An arginine in a helix, followed directly by two glutamates in a loop, marks this site on NAD kinase (nadK) from Syntrophomonas wolfei subsp. wolfei. The binder is an antibody Fv. All structures and outcomes described here come from computation, not from experiment.

Target sequence: MKIILVNNRFKENTEKKAQEIAGQLSALNVEVIIDNGLDEPYAGTVDFIMVLGGDGTMLRAARRYGQRAIPVLGVNMGTVGFLSNIEINELAEYLPLILREEYSLEARMMLEVAVFQQQSLLTRVFCLNELLLRSNSPRMLSFALEISGQKLEPYRGDGLIVSTTTGSTAYSLSAGGPIADPQLDAFIVTPVASHIINKRPLVVSPEREISLHLLEEREAIIGIDGQIKMDFGAENRVLIKRAPHPLLMVNLKAKPFFTSIDRSLQRQ

Starting design: VH: QVQLVQSGAEVKKPGSSVKVSCKASGGTFSNYAIHWVRQAPGQGLEWMGVIIPILGTADYNQRFKGRVTITADESTSTAYMELSSLRSEDTAVYYCARGHTWKTSHGYFDYWGQGTLVTVSS VL: DIVMTQTPLSLSVTPGQPASISCRSSQSLLHSIGFNYLHWYLQKPGQSPQLLIYLGSNRASGVPDRFSGSGSGTDFTLKISRVEAEDVGVYYCMQALQTPLTFGQGTKLEIK

The two are predicted to dock like this:
């Protein structure tokens, strides 16, 4: 059995704890790969991914490994979020279940984001929470949104968020989008400070394709999960689809999403 | 409580097809592999194949090569097994069973359907 | 395919006496992390199979402690310390190390 431990290199406590856990797993004849974010993602076959940290560390793991159909467990190391399942002090209790594969999975939709310059693909990335298009200057953006070839009236404002249901509690929420049940598959399209009064958040079928491009020269940024930034100009367009594979989140302990919303939002 | 309820008994002619349903209740459907096992009269258990609803993938016993198709409908929590080109030796009780895990292997079957008798006679 | 061989194929036991059923695989069922992917089922007359033992030695929920599983690698044993009338049926071992999943031939347990 081979497991990836994902931690945050900027938090010394998580690195030390990752090495402790790797030692415990190695004593059980489990091969362990540590991913602290410094190296390229591990490319070999693995059976399980354990994320030591908060929602931010989970987002990085999802971008790196989420398309590989590998179970991913969120282990909370202090700050309770939406993406952890167990606490670090509970890991010894649950480890026998992990090794026996006595757990369930919850599928979480991901976005596939393709950025083009004219006709050439520049990059393809996957994300768990959202794509943000925003202005990189004091000026508003003027941009076009297409949904499966259907052109909406032009947008004017600070930008736009295209979120998964998992991302509905992140930036989309702050911009006025709804909280969505993460078990649903959908896009949530939320304007950011729209100058156009009738531009409301949209909930869109996961089977749709979403396209964005600028209608005039402006400095803009594409943000991915609040962690990756890319310059975006009038020569670019972005295509957003449901990713081919969901993130497979491990469920060892019941997590009552609806009864825990207030606690989880207070911590972010 | 988890329950697996199968469709009723069927009588079929040689060369035809049968599609047996298995409806899960009392638990999460897509999180677990659904296996199909048959038992000819007076005989032992024979594994036919498996569907993993959360992945949308199936795996089959090569003995049934091209005759068996296993599918799942997550919206109704129902798995289906279709066996084509029926022969008299396909007369058996067909069971669905839930694996404890989402994988095609490693699973133990903690819940079983009641069984569906399929009789193939001319 | 992994071949599973049960012995005996039939067993007649006086109530209150012990019973033992052997299961042998054509290759090791022991995973490198120390688990044996070998499970035991009981099919009572007119019923669906039910899980008794998983991963070689673990009793399923609700299974009496008179049932025990042991063995590793290629040789496995199901023991009933004191047979009761309700234990009548056919016992099957199953390997789950790899597909196709395969069962033993079954062992029919009867009361004398």
């Amino acid at each position: 059995m081979k497991i990836i431990l994902v931690n945050n290199r900027f938090k010394e406590n998580t690195e030390k704890k990752a090495q402790e856990i790797a030692g415990q797993l190695s004593a059980l004849n489990v091969e362990v790969i540590i991913d602290n974010g410094l190296d390229e993602p591990y490319a070999g076959t693995v059976d399980f991914i354990m994320v030591l940290g908060g929602d931010g560390t989970m987002l990085r793991a999802a971008r790196r490994y989420g398309q590989r159909a590998i179970p991913v467990l969120g282990v909370n190391m202090g700050t309770v979020g939406f993406l952890s399942n167990i606490e670090i002090n509970e890991l010894a209790e649950y480890l026998p279940l992990i090794l026996r594969e006595e757990y369930s999975l919850e599928a979480r939709m991901m976005l596939e984001v393709a950025v083009f310059q004219q006709q050439s693909l520049l990059t393809r990335v996957f994300c768990l929470n959202e794509l943000l298009l925003r202005s990189n200057s004091p000026r508003m953006l003027s941009f076009a949104l297409e949904i499966s070839g259907q052109k909406l009236e032009p947008y004017r404002g600070d930008g736009l968020i295209v979120s998964t249901t998992t991302g509905s509690t992140a930036y989309s929420l702050s911009a006025g989008g709804p909280i969505a049940d993460p078990q649903l598959d959908a896009f949530i399209v939320t304007p950011v400070a729209s100058h156009i009064i009738n531009k409301r958040p949209l909930v869109v079928s996961p089977e749709r394709e979403i396209s964005l491009h600028l209608l005039e020269e402006r400095e803009a940024i594409i943000g991915i999960d609040g962690q990756i930034k890319m310059d975006f100009g009038a020569e670019n367009r972005v295509l957003i689809k449901r990713a081919p594979h969901p993130l497979l989140m491990v469920n060892l302990k019941a997590k009552p999403f609806f009864t825990s919303i207030d606690r989880s939002l207070q911590r972010q | 409580q988890v329950q697996l309820v199968q469709s009723g008994a069927e009588v079929k002619k040689p060369g035809s097809s049968v599609k047996v349903s298995c409806k899960a209740s009392g638990g999460t459907f897509s999180n677990y592999a659904i296996h199909w096992v048959r038992q000819a009269p007076g005989q032992g258990l024979e594994w036919m194949g498996v569907i993993i609803p959360i992945l949308g993938t199936a795996d089959y016993n090569q003995r049934f090569k091209g005759r068996v198709t296993i599918t799942a409908d997550e919206s109704t929590s129902t798995a289906y097994m279709e066996l084509s080109s029926l022969r008299s030796e396909d007369t058996a009780v067909y069971y669905c069973a839930r694996g404890h895990t989402w994988k095609t292997s490693h699973g133990y079957f903690d819940y079983w359907g009641q069984g569906t008798l399929v009789t193939v006679s001319s | 395919d992994i071949v599973m061989t049960q012995t005996p194929l039939s067993l007649s036991v006086t109530p209150g006496q012990p019973a033992s059923i052997s299961c042998r695989s054509s290759q090791s069922l022991l995973h490198s992390i120390g688990f044996n992917y070998l499970h035991w089922y009981l099919q009572k007359p007119g019923q669906s199979p039910q899980l008794l033992i998983y991963l070689g030695s673990n009793r399923a929920s609700g299974v009496p402690d008179r049932f025990s599983g042991s063995g590793s690698g290629t040789d496995f044993t199901l023991k009933i310390s004191r047979v009761e009338a309700e234990d009548v049926g056919v016992y099957y071992c199953m390997q789950a190390l790899q597909t196709p999943l395969t069962f033993g031939q079954g062992t029919k347990l009867e009361i004398k």

Binder residues carry H: or L: for the heavy or light chain, and target residues have no prefix. Numbering is sequential along each chain.

At the start, L:Phe35 and L:Leu55 rest against the arginine, Arg100, while CDR-H3 makes polar contacts with Glu101 and Glu102. H:Ile54, H:Leu55 and H:Trp102 cover a nonpolar patch formed by Pro71, Leu105, Ala107 and Leu248.

## Variant 1: Two asparagines

H:Asn31Ser with L:Asn36Thr is predicted to come out level with the parent, the best design so far. Serine preserves the asparagine's packing against Ser104 and Leu105 and its hydrogen bond to the Leu105 backbone, so a smaller polar group appears sufficient. Neither residue at L:36 steadily touches the target. Although H:Lys103 gains a salt bridge to Asp47, the parent stays.

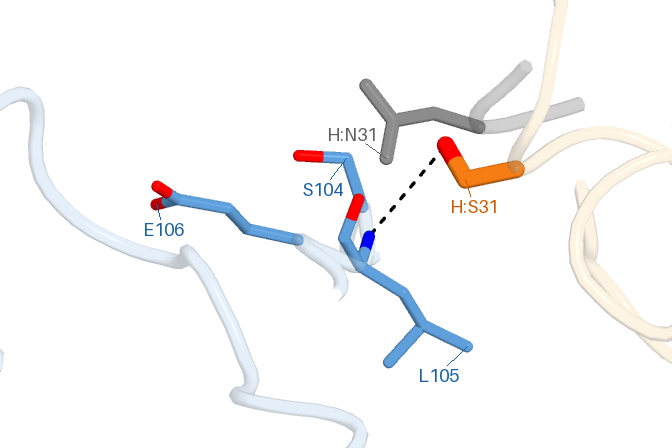
H:Asn31Ser beside Ser104, Leu105 and Glu106, with the old side chain gray, the new one orange and the target residues blue. The close-ups each come from a single predicted structure, whose polar contacts are dashed; the text follows the consensus of the predictions, so the two can differ.

## Variant 2: H:31 and L:39

Consider H:Asn31Ser with L:His39Tyr. Predicted affinity is lowered, and the pair is dropped. The complex cannot be modelled reliably, leaving the new contacts unknown. Since the serine is tolerated in variant 1, suspicion falls on the tyrosine, although the histidine it replaces has no stable target contact.

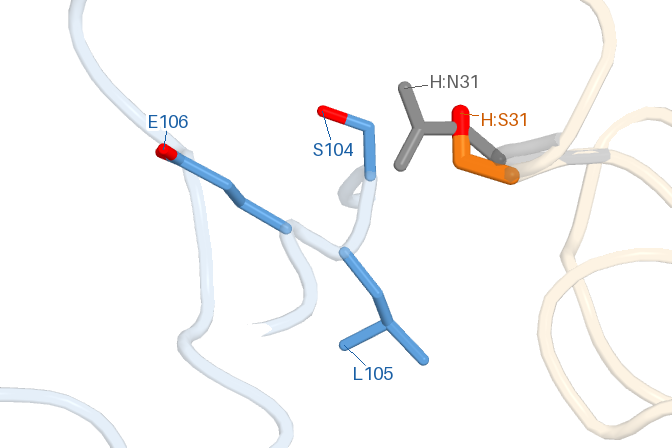
H:Asn31Ser with Ser104, Leu105 and Glu106.

## Variant 3: H:31 and H:57

After H:Asn31Ser and H:Thr57Tyr, computed binding is improved. The serine packs against Ser104 and Leu105 without the earlier backbone hydrogen bond, and neighbouring H:Tyr32 now reaches Ser104. Position H:57 has no lasting target contact before or after, so the contacts explain little of the gain. Both substitutions enter the parent.

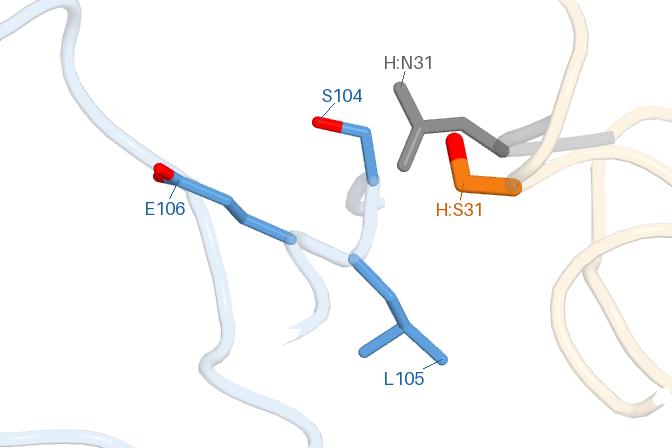
H:Asn31Ser next to the target's Ser104, Leu105 and Glu106.

## Variant 4: Two CDR-H2 positions

The variant with H:Leu55Met and H:Tyr57Thr is modelled as equivalent to the parent and is not kept. Methionine lies against Leu248 as leucine does, consistent with a patch that accepts either hydrophobic chain. H:Trp102 gains packing and a hydrogen bond with Tyr103, perhaps offsetting contacts lost between H:Ser31 and Ser104 and between H:Ile54 and Glu106.

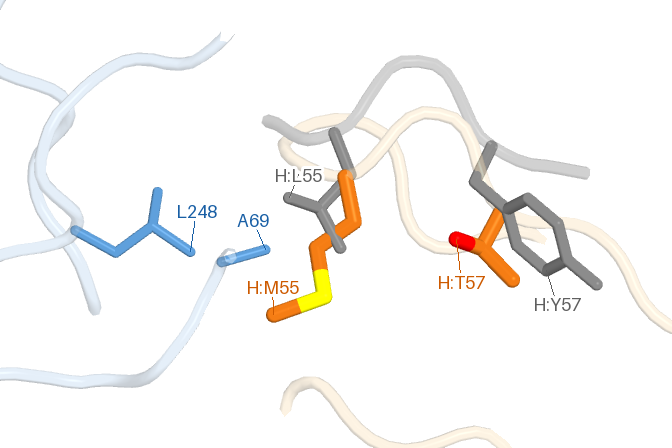
H:Leu55Met and H:Tyr57Thr, shown with Ala69 and Leu248.

## Variant 5: Histidine at H:31

Relative to the parent, H:Ser31His with H:Tyr57Thr makes a poorer predicted binder. Histidine retains the serine's packing and adds hydrogen bonds to Ser104 and the Leu105 backbone, but H:Tyr32 loses its hold on Ser104. The ring may crowd its neighbour, though the change at H:57 could also contribute. Despite the extra hydrogen bonds, the variant is set aside.

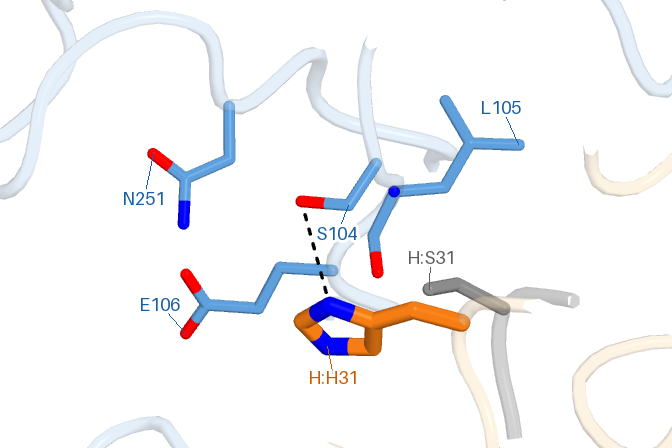
H:Ser31His among Ser104, Leu105, Glu106 and Asn251.

## Variant 6: Arginine at H:103

In this binder, H:Lys103Arg leaves predicted binding essentially unaltered. Arginine keeps the packing and salt bridge with Glu101 and adds a hydrogen bond to the Asp47 backbone, while H:Ile54 parts from Glu106 and H:Leu55 from Leu248. Either cation appears to satisfy the glutamate, and lysine stays.

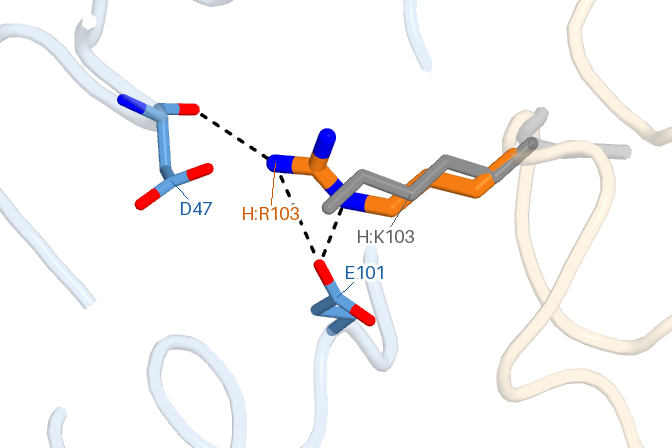
H:Lys103Arg with Asp47 and Glu101.

## Variant 7: H:57 and H:99

H:Tyr57Thr with H:Gly99Ser is expected to come out slightly ahead of the parent. Neither position steadily contacts the target in either form, but L:His31 now meets Met1. Serine is less flexible than glycine and might influence the shape of CDR-H3, although the contacts offer no direct explanation. This becomes the parent, differing from the start by H:Asn31Ser and H:Gly99Ser.

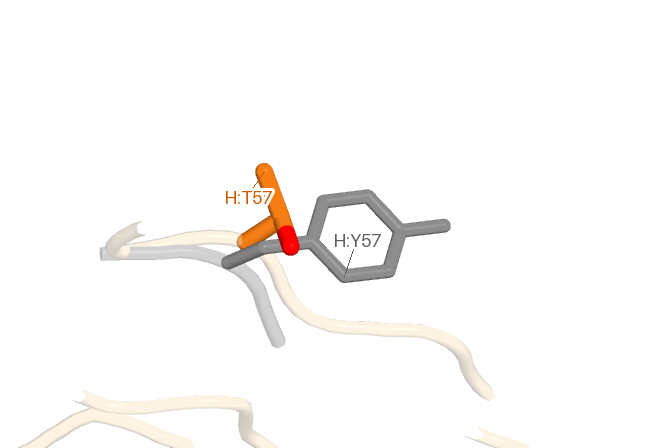
H:Tyr57Thr, with no target residue near enough to draw.

## Variant 8: Three charged residues

Consider H:Thr57Lys, L:His31Arg and L:Ser32Asp together. Computed affinity is neither raised nor lowered, and the parent stands. The lysine finds no stable partner, and the arginine only grazes Met1, Asp47 and Glu101, where histidine rests against Met1. Aspartate keeps the hydrogen bond to Asn29, which uses the binder's backbone, and H:Leu55 gains contact with Ala69. None of the new charges forms a salt bridge.

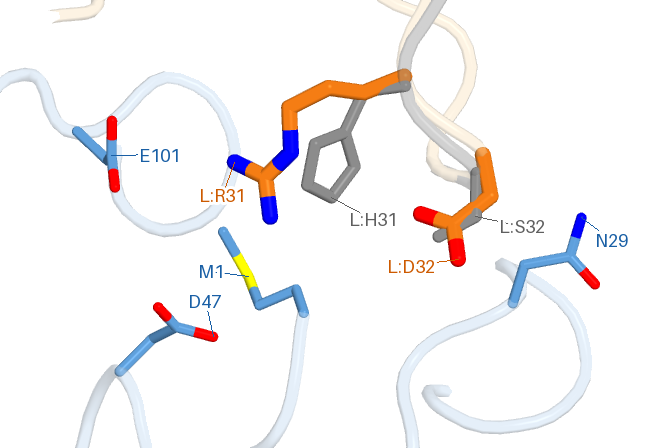
L:Ser32Asp and L:His31Arg near Met1, Asn29, Asp47 and Glu101.

## Variant 9: H:55 and L:32

The variant with H:Leu55Ala and L:Ser32His is predicted to be a far weaker binder and is discarded. No dependable model of the complex emerges. Alanine probably gives up the leucine's contact with Leu248, and histidine may be too bulky where L:Ser32 bonds to Asn29, but the two effects cannot be separated.

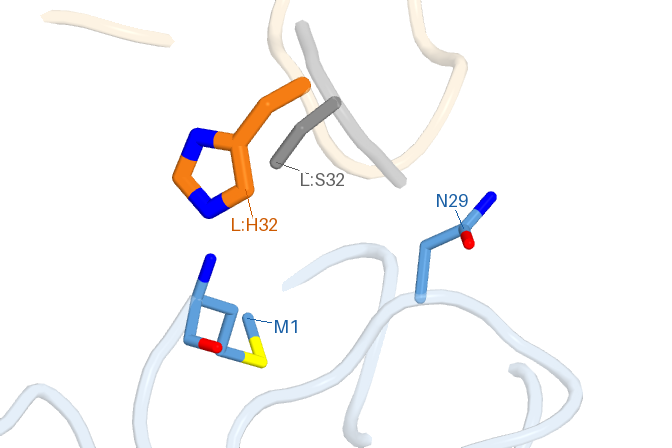
L:Ser32His with Met1 and Asn29.

## Variant 10: H:99 and L:35

H:Ser99Gly with L:Phe35Tyr makes a slightly poorer binder in the model, so neither is adopted. Tyrosine covers Leu99 and Arg100 just as phenylalanine does, and its hydroxyl gains no hydrogen bond to the target. The small loss could equally come from restoring glycine at H:99, which remains without steady target contact.

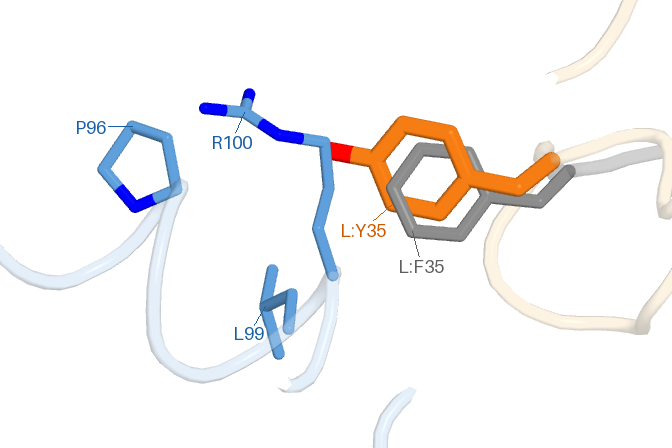
L:Phe35Tyr beside Pro96, Leu99 and Arg100.

## Variant 11: H:35 and H:99

Together, H:His35Ser and H:Ser99Gly reduce predicted binding, and the parent is retained. Neither position holds a target contact before or after. Any explanation is therefore indirect: shrinking both residues may remove support from the heavy-chain loops.

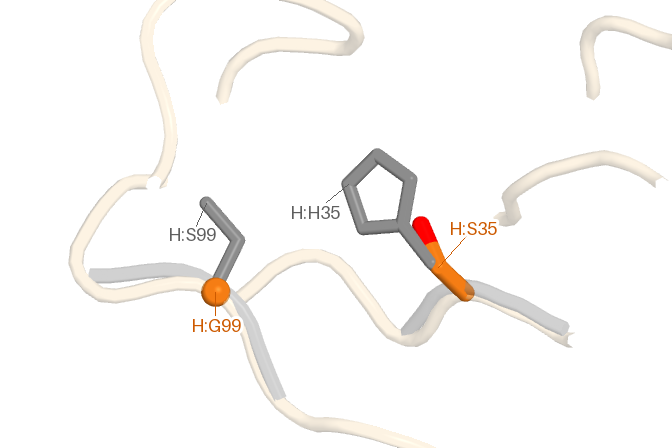
H:His35Ser and H:Ser99Gly, with no target residue close enough to show.

## Variant 12: Two CDR-H3 positions

H:Ser99Gly with H:Trp102Tyr is expected to finish level with the parent. Tyrosine keeps the tryptophan's contacts with Pro71 and Leu105 and adds Tyr103, while H:99 still has no target partner. This patch seems to accept either aromatic ring. The parent is unchanged.

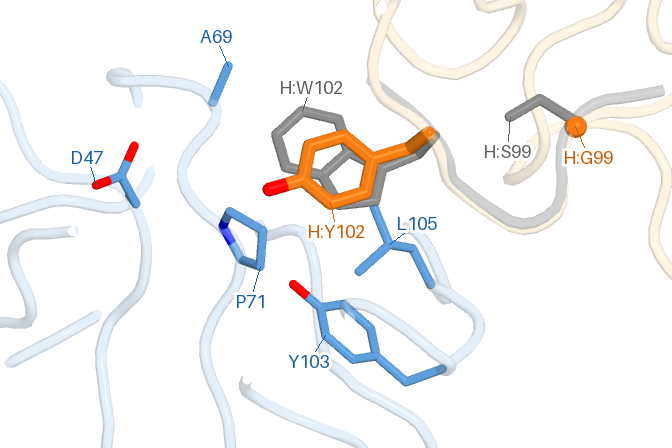
H:Trp102Tyr and H:Ser99Gly with Asp47, Ala69, Pro71, Tyr103 and Leu105.

## Variant 13: Three light-chain positions

Consider L:His31Arg, L:Phe35Leu and L:Asn58Asp. Relative to the parent, predicted affinity is greatly raised, and all three are carried forward. Where asparagine has no stable contact, L:Asp58 forms a salt bridge with Arg100. Leucine gives up the phenylalanine's contact with Leu99 but stays against Arg100. L:Arg31 trades packing on Met1 for a glancing approach to Met1 and Asp47, and H:His106 gains packing against Glu101.

Arg100 now has a countercharge as well as nonpolar neighbours, an arrangement suited to a charged group on a hydrocarbon stem. This is a plausible source of the gain, although no variant isolates it.

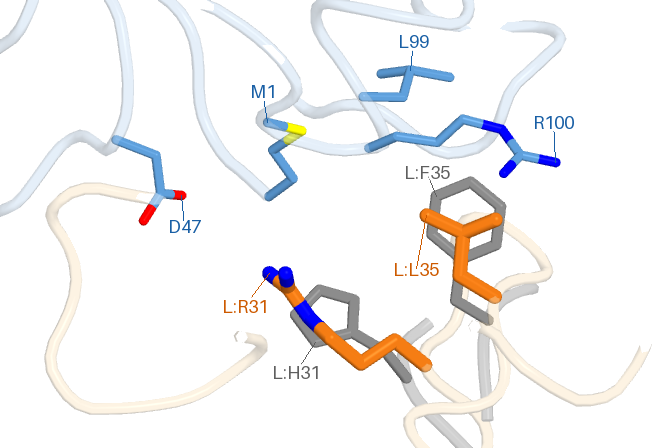
L:Phe35Leu and L:His31Arg with Met1, Asp47, Leu99 and Arg100.

## Variant 14: L:32 and L:55

After L:Ser32Asp and L:Leu55Phe, computed binding is about the same, and neither is kept. Aspartate retains the main-chain hydrogen bond to Asn29 and also packs against it, while phenylalanine takes over the leucine's contact with Arg100. Elsewhere, H:Ser31 exchanges packing on Ser104 for a bond to the Leu105 backbone, and H:His106 loses its packing on Glu101.

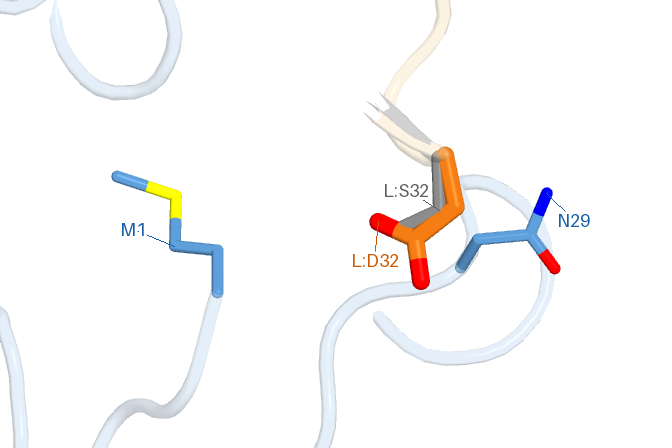
L:Ser32Asp beside Met1 and Asn29.

## Variant 15: Tyrosine at L:32

The L:Ser32Tyr variant, set against the parent, is a far weaker predicted binder. The bond to Asn29 disappears as tyrosine settles against Met1 and Leu99 and hydrogen bonds to the Leu99 backbone. L:Ile33 gains Leu28 and Leu99, but H:Ser31 and H:Tyr32 both leave Ser104, and H:His100 loses its bond to the Arg100 backbone. Accommodating the ring apparently shifts the Fv at the heavy chain's expense. Serine stays.

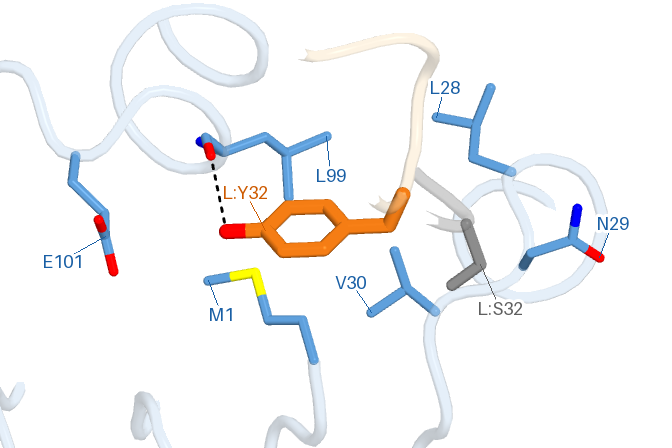
L:Ser32Tyr among Met1, Leu28, Asn29, Val30, Leu99 and Glu101.

## Variant 16: Three heavy-chain loops

H:Tyr32Phe, H:Val50Gly and H:Ser99Gly together make a slightly better predicted binder and are adopted. Phenylalanine only brushes Tyr103 and Ser104, where tyrosine packs against Ser104, and the other two positions have no steady target contact in either form. H:Ser31 and L:Ser32 gain hydrogen bonds to the backbones of Leu105 and Asn29, respectively. These may outweigh the losses: H:Ser31 no longer packs against Leu105, and H:Lys103 gives up its Asp47 salt bridge and its packing on Glu101. No single substitution can be credited.

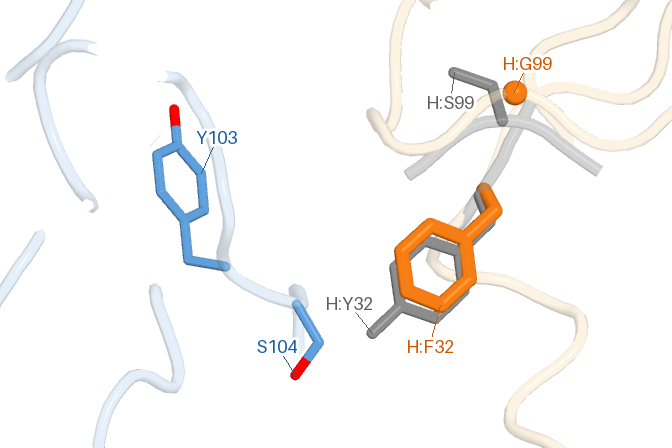
H:Tyr32Phe and H:Ser99Gly with Tyr103 and Ser104.

## What the site favors

Variant 16 is the best design overall, predicted to bind far better than the start. It carries H:Asn31Ser, H:Tyr32Phe, H:Val50Gly, L:His31Arg, L:Phe35Leu and L:Asn58Asp.

Final design: VH: QVQLVQSGAEVKKPGSSVKVSCKASGGTFSSFAIHWVRQAPGQGLEWMGGIIPILGTADYNQRFKGRVTITADESTSTAYMELSSLRSEDTAVYYCARGHTWKTSHGYFDYWGQGTLVTVSS VL: DIVMTQTPLSLSVTPGQPASISCRSSQSLLRSIGLNYLHWYLQKPGQSPQLLIYLGSDRASGVPDRFSGSGSGTDFTLKISRVEAEDVGVYYCMQALQTPLTFGQGTKLEIK

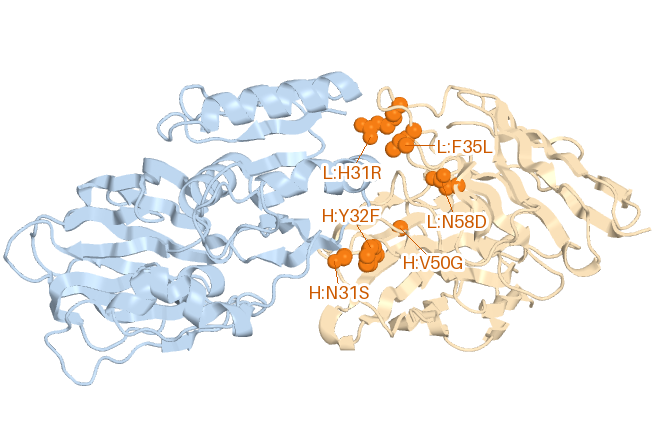
The whole final complex, with the target pale blue, the binder pale orange and side chains that differ from the start as orange spheres.

The predictions favor complementary charges around Arg100 and the nearby acids. Arg100 takes an aspartate at L:58 and nonpolar side chains at L:35 and L:55, while H:His100 bonds to its backbone. Glu101 takes lysine or arginine at H:103 and a hydrogen bond from H:His106. In the final model, L:Arg31 pairs with Asp47 and joins L:Ile33 against Met1.

On the nonpolar patch, the models favor isoleucine at H:54, leucine or methionine at H:55, and tryptophan or tyrosine at H:102. Small polar residues suit the hydrogen-bonding positions: serine or asparagine at H:31, and serine or aspartate at L:32.

The clearest thing to avoid is a bulky ring at L:32. Histidine at H:31, alanine at H:55, and replacements of H:His35 or L:His39 also warrant caution, although each appears only alongside another substitution. Above all, the predictions favor new contacts that leave both chains seated on the target.